Q: The target is a transmembrane protein from Aphidomorpha, possibly a single domain of it.

Target sequence: MASDEIPLVKAIVNYRPPPLNKDTALNYYAPAFGTFNYALLSINVMNPGLLQRVLPKPDLTNLFLFNSCFGSFLFIAGRPHLSEAPFKLRVAYSAYGSILFNMGSILSWAILRSLLPNNSGLTTVAGLISGFALTGCGVAYLSYNDKIVKANKK

Starting minibinder sequence: PKLQQLIKILQHQDNFLTTILKILSKAADDEDDDDGDDGDFTSVLMFMIIALTILKKVLELFMKILKKRQQREKRRRRRRRRRRRRRRIIIIIK

All structures and binding effects here are computed rather than measured.

True or false: Ile9→Asn, in the binder's first helix, strengthens predicted binding.

A: False; predicted binding gets weaker. Binder Ile9 rests against target Val45, and with asparagine there the binder cannot be placed reliably. A polar amide probably suits that nonpolar neighbor poorly. The parent sequence, meaning the best design so far, stays as it is.

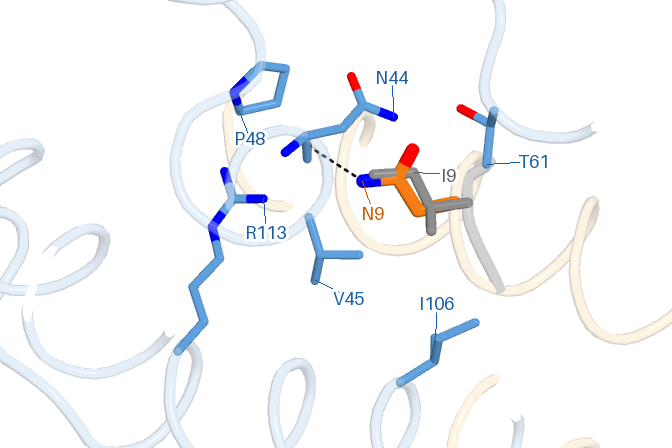
Binder Ile9→Asn, with the old side chain gray, the new one orange, and target residues including Val45 and Thr61 blue. Only one of the repeated predictions is pictured each time, with dashes for its possible hydrogen bonds; some don't hold up in repeat predictions, and the text doesn't count them.

Q: Should Phe62→Leu, in the second helix, be considered a downgrade from the parent sequence?

A: Yes, a predicted downgrade. The binder's ring lies against target Ala110 and Ile111, while the leucine design has an uncertain pose. Leucine is also hydrophobic, so size or shape seems to matter here.

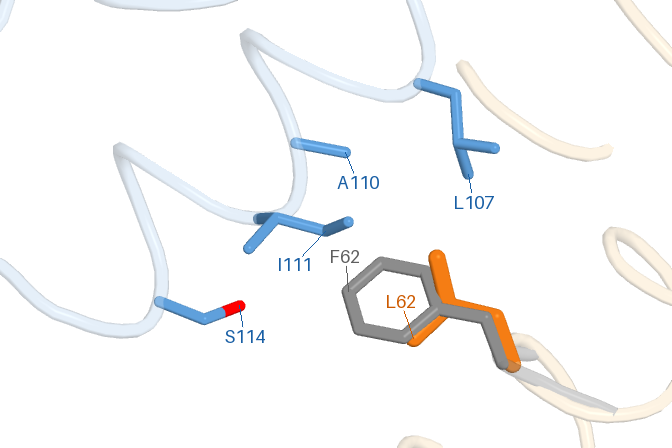
Binder Phe62→Leu beside target Leu107, Ala110 and Ile111.

Q: Would Leu6→Met, Leu59→Phe and Phe62→Ile together hurt the binder's grip?

A: Yes, they are expected to weaken it greatly. In the parent sequence, first-helix Leu6 meets target Ala110 and Arg113, second-helix Leu59 grazes target Leu107, and Phe62 covers target Ala110 and Ile111. All three stay hydrophobic, yet no dependable pose emerges. The new shapes may fit badly, but no single replacement can be blamed.

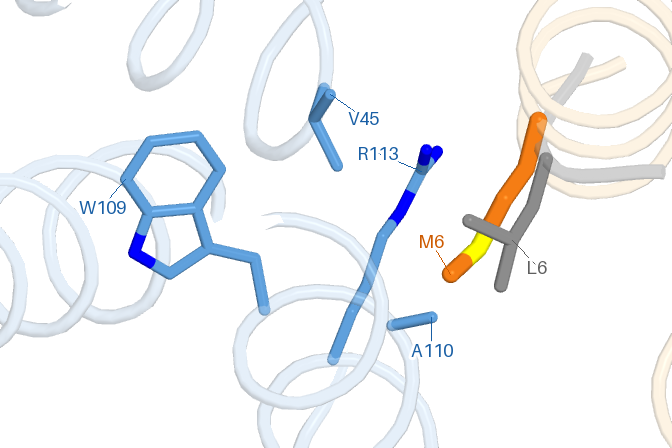
Binder Leu6→Met near target Trp109, Ala110 and Arg113.

Q: Do Leu17→Gln, Met48→Gly and Phe62→Tyr compromise binding relative to the parent sequence?

A: Yes, predicted binding is severely compromised, and the new contacts are uncertain. First-helix Leu17 had been a nonpolar partner for target Met103, and second-helix Met48 for target Ala92 and Tyr96. Glutamine adds polarity, glycine removes a side chain and can loosen a helix, and tyrosine brings a hydroxyl toward target Ala110 and Ile111. Any of these could contribute.

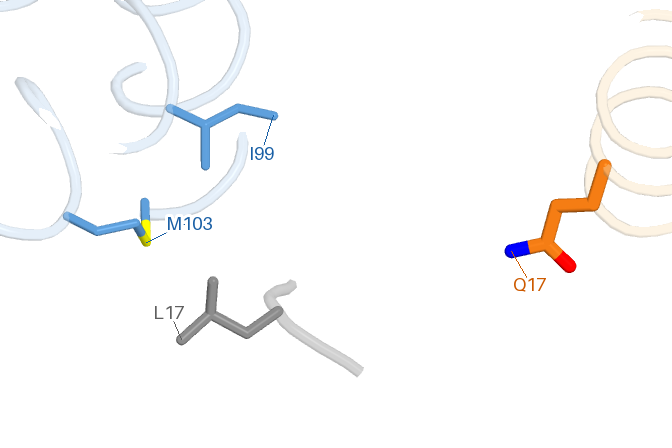
Binder Leu17→Gln, laid onto the earlier design's pose, near target Ile99 and Met103.

Q: How does Leu52→Met alter the interaction with the target?

A: The modelled interaction is sharply diminished. Binder Leu52, in the second helix, sits against target Ile99, and the methionine design finds no convincing placement. Branched leucine may fit there better than a flexible chain, though that contact alone does not explain so large a drop.

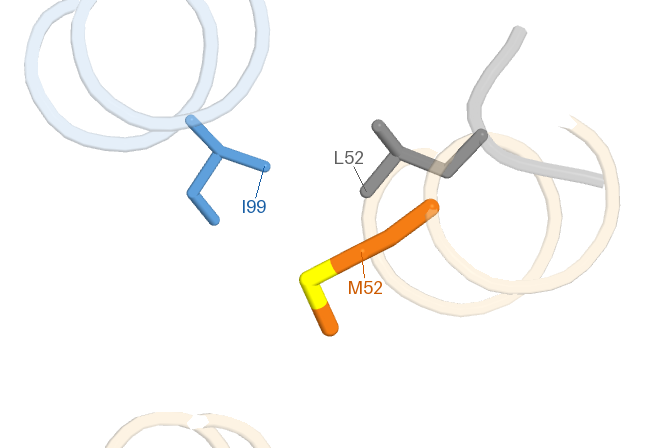
Binder Leu52→Met next to target Ile99.

Q: Does combining Ile9→Phe, Phe16→Gln and Phe62→Ile weaken or strengthen the association?

A: It greatly weakens the computed association and leaves the pose unresolved. In the parent sequence, first-helix Phe16 lies among target Leu65, Cys69 and Met103, a nonpolar patch unlikely to favor glutamine. The design also adds bulk beside target Val45 and removes the ring beside target Ala110 and Ile111, so the causes cannot be separated.

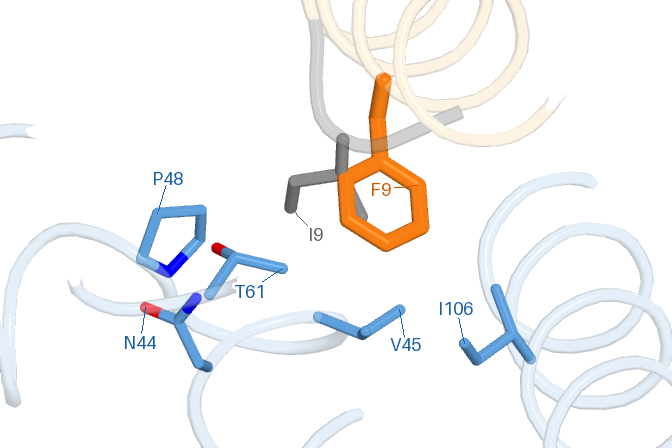
Binder Ile9→Phe near target Val45, Thr61 and Ile106.

Q: True or false: Gln5→His strengthens binding.

A: True, predicted binding improves. Both side chains reach from the first helix to target Pro48, and a flat ring may suit proline better. Elsewhere, binder Leu6 gains contact with target Ser114, binder Ile9 reaches target Thr61, and binder His12 hydrogen-bonds to target Asn62. Binder Lys2 loses a backbone hydrogen bond with target Arg113, and binder Leu10 leaves target Ala110, so the gain may reflect the helix resettling. This design becomes the parent sequence.

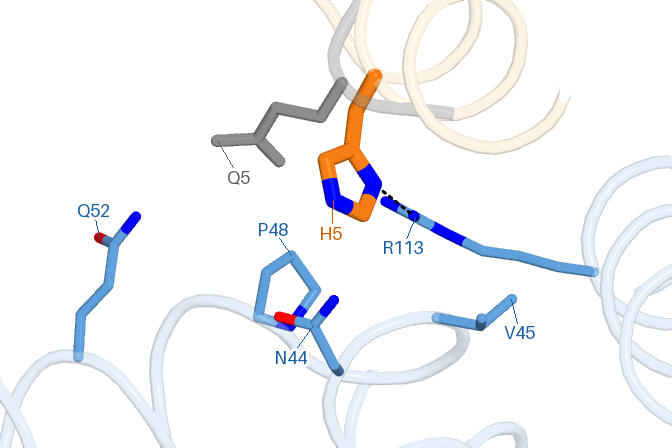
Binder Gln5→His beside target Asn44, Val45 and Pro48.

Q: Is a design with His12→Ile, Gln13→Ala and Ala27→Ile, all in the first helix, a downgrade?

A: No, a predicted upgrade. Binder Ile12 gives up histidine's hydrogen bonds to target Asp59 and Asn62 but stays against target Thr61. Binder Ala13 keeps target Ile106 while losing glutamine's contact with target Met103, including a hydrogen bond to its backbone. Binder position 27 has no lasting contact before or after.

Meanwhile, binder Leu10 regains target Ala110 and binder Leu59 settles onto target Leu107. Trading polar groups for compact nonpolar ones may let the helices seat more closely, although no replacement is isolated. All three join His5 in the parent sequence.

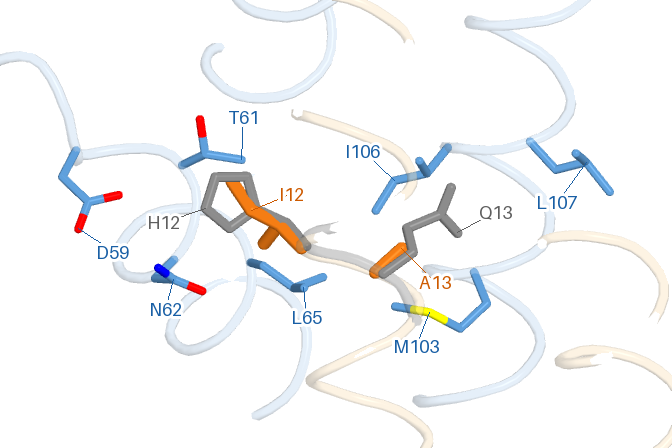
Binder His12→Ile and Gln13→Ala with target Asp59, Thr61, Asn62, Met103 and Ile106.

Q: Would Leu3→Phe, Ala51→Asp and Leu66→Asp hurt the binder's grip?

A: Yes, the modelled grip is far weaker. Binder position 3, in the first helix, makes no stable contact either way. In the second helix, Asp51 keeps alanine's contact with target Tyr96 and adds a hydrogen bond to it, while position 66 still just brushes target Ser114. Binder Lys2 gains a backbone hydrogen bond with target Arg113, but binder Leu6, Ile9 and Leu59 lose target Ser114, Thr61 and Leu107, respectively. Placing charge on a mostly nonpolar face may cost more than the new bonds repay.

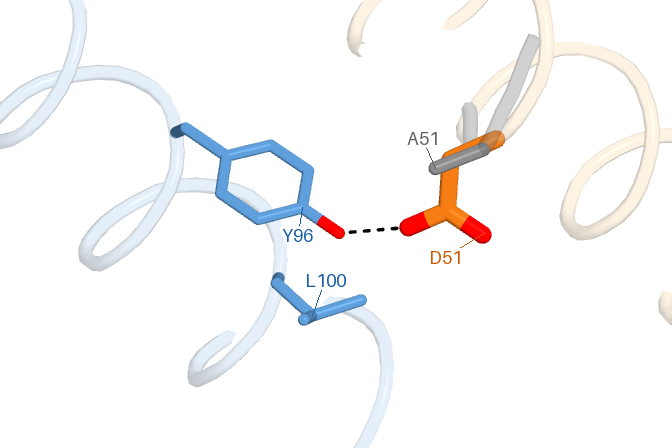
Binder Ala51→Asp beside target Tyr96 and Leu100.

Q: Do Phe16→Trp, Leu66→Asp and Arg69→Lys compromise binding relative to the parent sequence?

A: Yes, they are predicted to compromise it. Binder Trp16 keeps target Leu65 and Met103, exchanges target Cys69 for Phe66, and hydrogen-bonds to target Asn62. In the second helix, Asp66 still skims target Ser114, while Lys69 loses arginine's faint contact with it. Binder Lys2 trades packing against target Arg113 for a backbone hydrogen bond, and binder Leu6 and Leu10 lose target Ser114 and Ala110, respectively. That looser packing may explain the decline, but this design alone cannot assign it to one replacement.

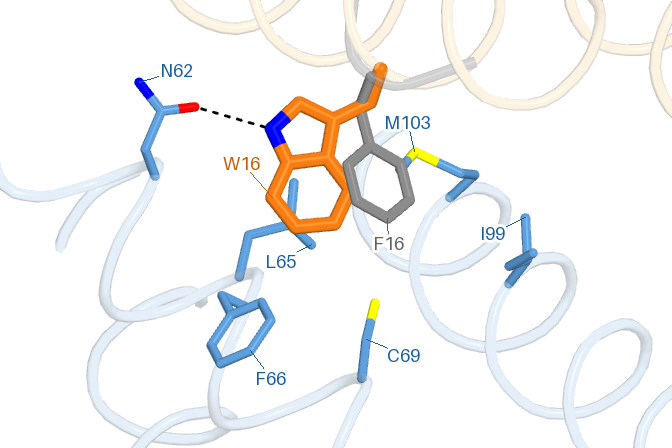
Binder Phe16→Trp among target Asn62, Leu65, Phe66, Cys69 and Met103.

Q: State how Glu31→Asp, Val58→Leu and Phe62→Leu alter the interaction.

A: The computed interaction is diminished. First-helix Glu31 forms a salt bridge with target Lys88, which the shorter aspartate hardly reaches. Second-helix position 58 stays at the fringe of target Leu107. Binder Leu62 only grazes target Leu107, Ala110 and Ile111, all of which phenylalanine covers. Binder Lys2 and Leu6 shift as in the previous design. Lost reach at binder positions 31 and 62 is a plausible cause, consistent with the result for Phe62→Leu alone.

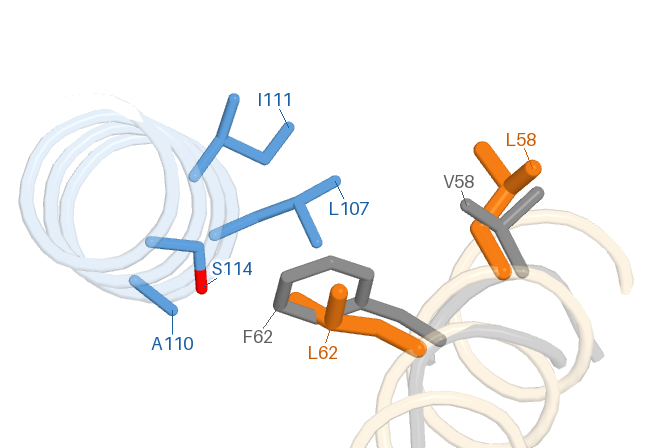
Binder Phe62→Leu and Val58→Leu near target Leu107, Ala110 and Ile111.

Q: Does Asp38→Arg, in the loop between the helices, weaken or strengthen the association?

A: Neither; predicted binding is about the same. Binder Asp38 forms a salt bridge with target Lys88, whereas arginine finds no lasting partner. That bridge appears dispensable, perhaps because binder Glu31 pairs with the same lysine. The parent sequence keeps Asp38.

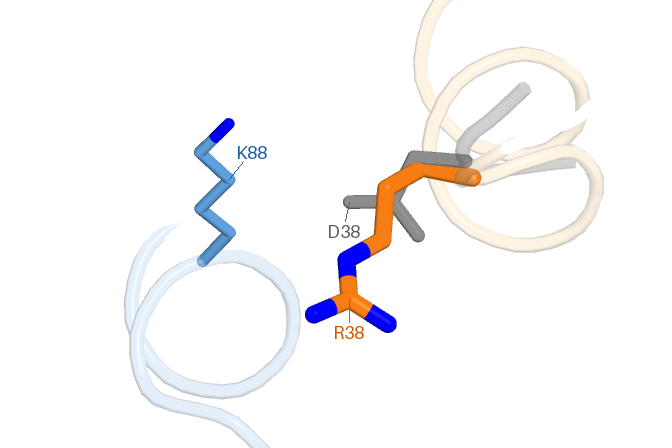
Binder Asp38→Arg with target Lys88.

Q: True or false: Phe16→Trp on its own strengthens binding.

A: False; predicted binding is essentially unchanged, and the parent sequence keeps Phe16. Tryptophan again leaves target Cys69, lies against target Leu65, Phe66 and Met103, and hydrogen-bonds to target Asn62. This patch seems to accept either aromatic side chain, which points to Leu66→Asp, Arg69→Lys or the combination as the source of the earlier decline.

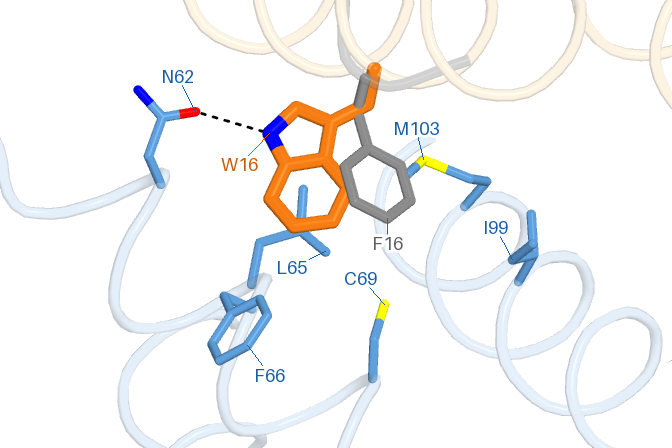
Binder Phe16→Trp near target Asn62, Leu65, Phe66 and Met103.

Q: Should Lys2→Gln, Ile20→Phe and Leu55→Lys together count as a downgrade?

A: Yes, a large predicted downgrade, with no trustworthy pose. In the parent's first helix, Lys2 lies along target Arg113 and hydrogen-bonds to its backbone and to target Asn118, while binder Ile20 meets target Ile99. Second-helix Leu55 meets target Met103. Burying a lysine there could be costly, but crowding by the new ring or loss of the hydrogen bonds could also matter.

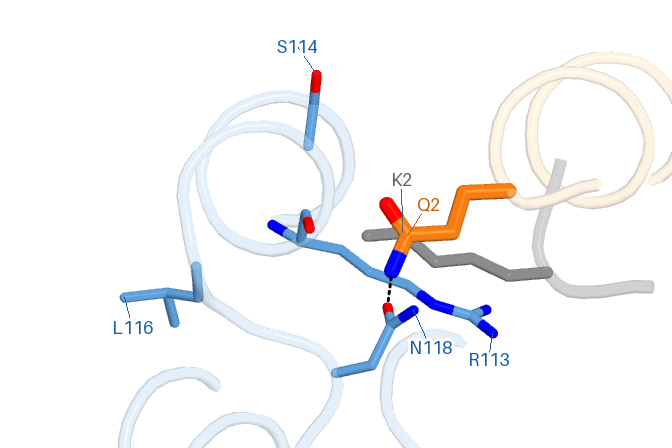
Binder Lys2→Gln beside target Arg113, Ser114 and Asn118.

Q: Would Phe41→Gln hurt the binder's grip?

A: Yes, binding is expected to be much weaker. Second-helix Phe41 spans target Lys88, Leu89 and Ala92, and glutamine retains only Leu89. Binder Ile12 and Phe16 pick up target Asn62 and Phe66, but binder Leu6 and Leu10 lose target Ser114 and Ala110, and binder Lys2 swaps packing against target Arg113 for a backbone hydrogen bond. The ring probably anchors its end of the interface and helps position the rest.

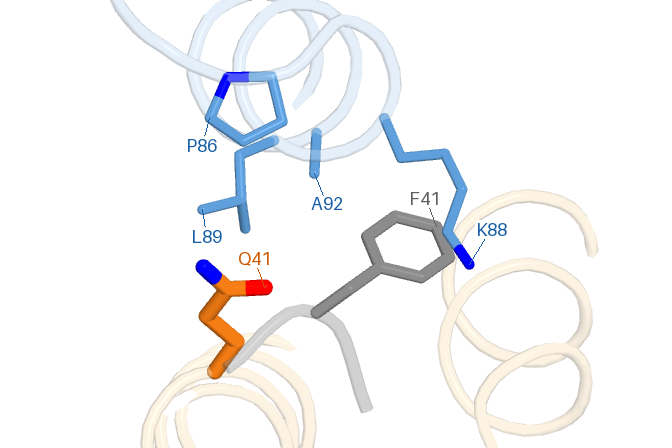
Binder Phe41→Gln with target Lys88, Leu89 and Ala92.

Q: Which design is best overall?

A: The one carrying Gln5→His, His12→Ile, Gln13→Ala and Ala27→Ile. Its predicted binding is far better than the starting design's, and its interface is modelled with confidence.

Final sequence: PKLQHLIKILQIADNFLTTILKILSKIADDEDDDDGDDGDFTSVLMFMIIALTILKKVLELFMKILKKRQQREKRRRRRRRRRRRRRRIIIIIK

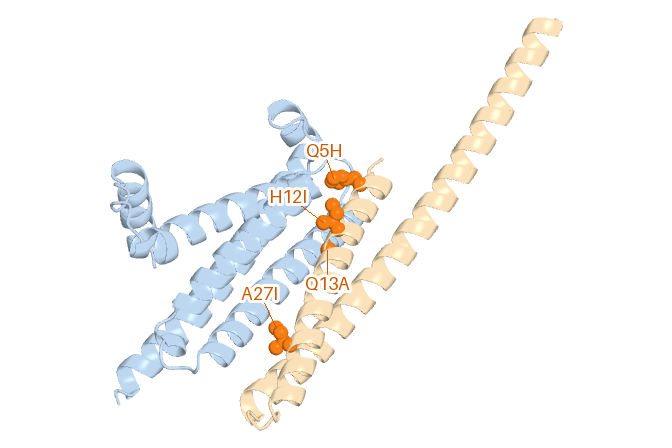
The whole final complex, with the target pale blue, the binder pale orange, and side chains that differ from the start as orange spheres.

Q: What does this target want from a binder?

A: The predictions favor two helices presenting a closely fitted, mostly nonpolar face. Single replacements give the clearest support for binder Phe41 against target Lys88, Leu89 and Ala92, and binder Phe62 against target Leu107, Ala110 and Ile111. They also favor branched hydrophobic side chains, with binder Ile9 on target Val45 and binder Leu52 on target Ile99. Histidine is preferred to glutamine at binder position 5, and position 16 accepts phenylalanine or tryptophan.

Binder Ile12 and Ala13 are favored as part of a group. Binder Leu6, Leu17, Ile20, Met48 and Leu55 extend the nonpolar face, though none is tested alone. At the edge, the salt bridge from binder Glu31 to target Lys88 may be worth keeping, while the one from binder Asp38 seems optional.

The predictions disfavor polar amides at binder positions 9 and 41, leucine at 62 and methionine at 52. Less certainly, they disfavor charge at binder positions 51, 55 and 66. Preserving snug nonpolar packing appears to matter more than adding hydrogen bonds.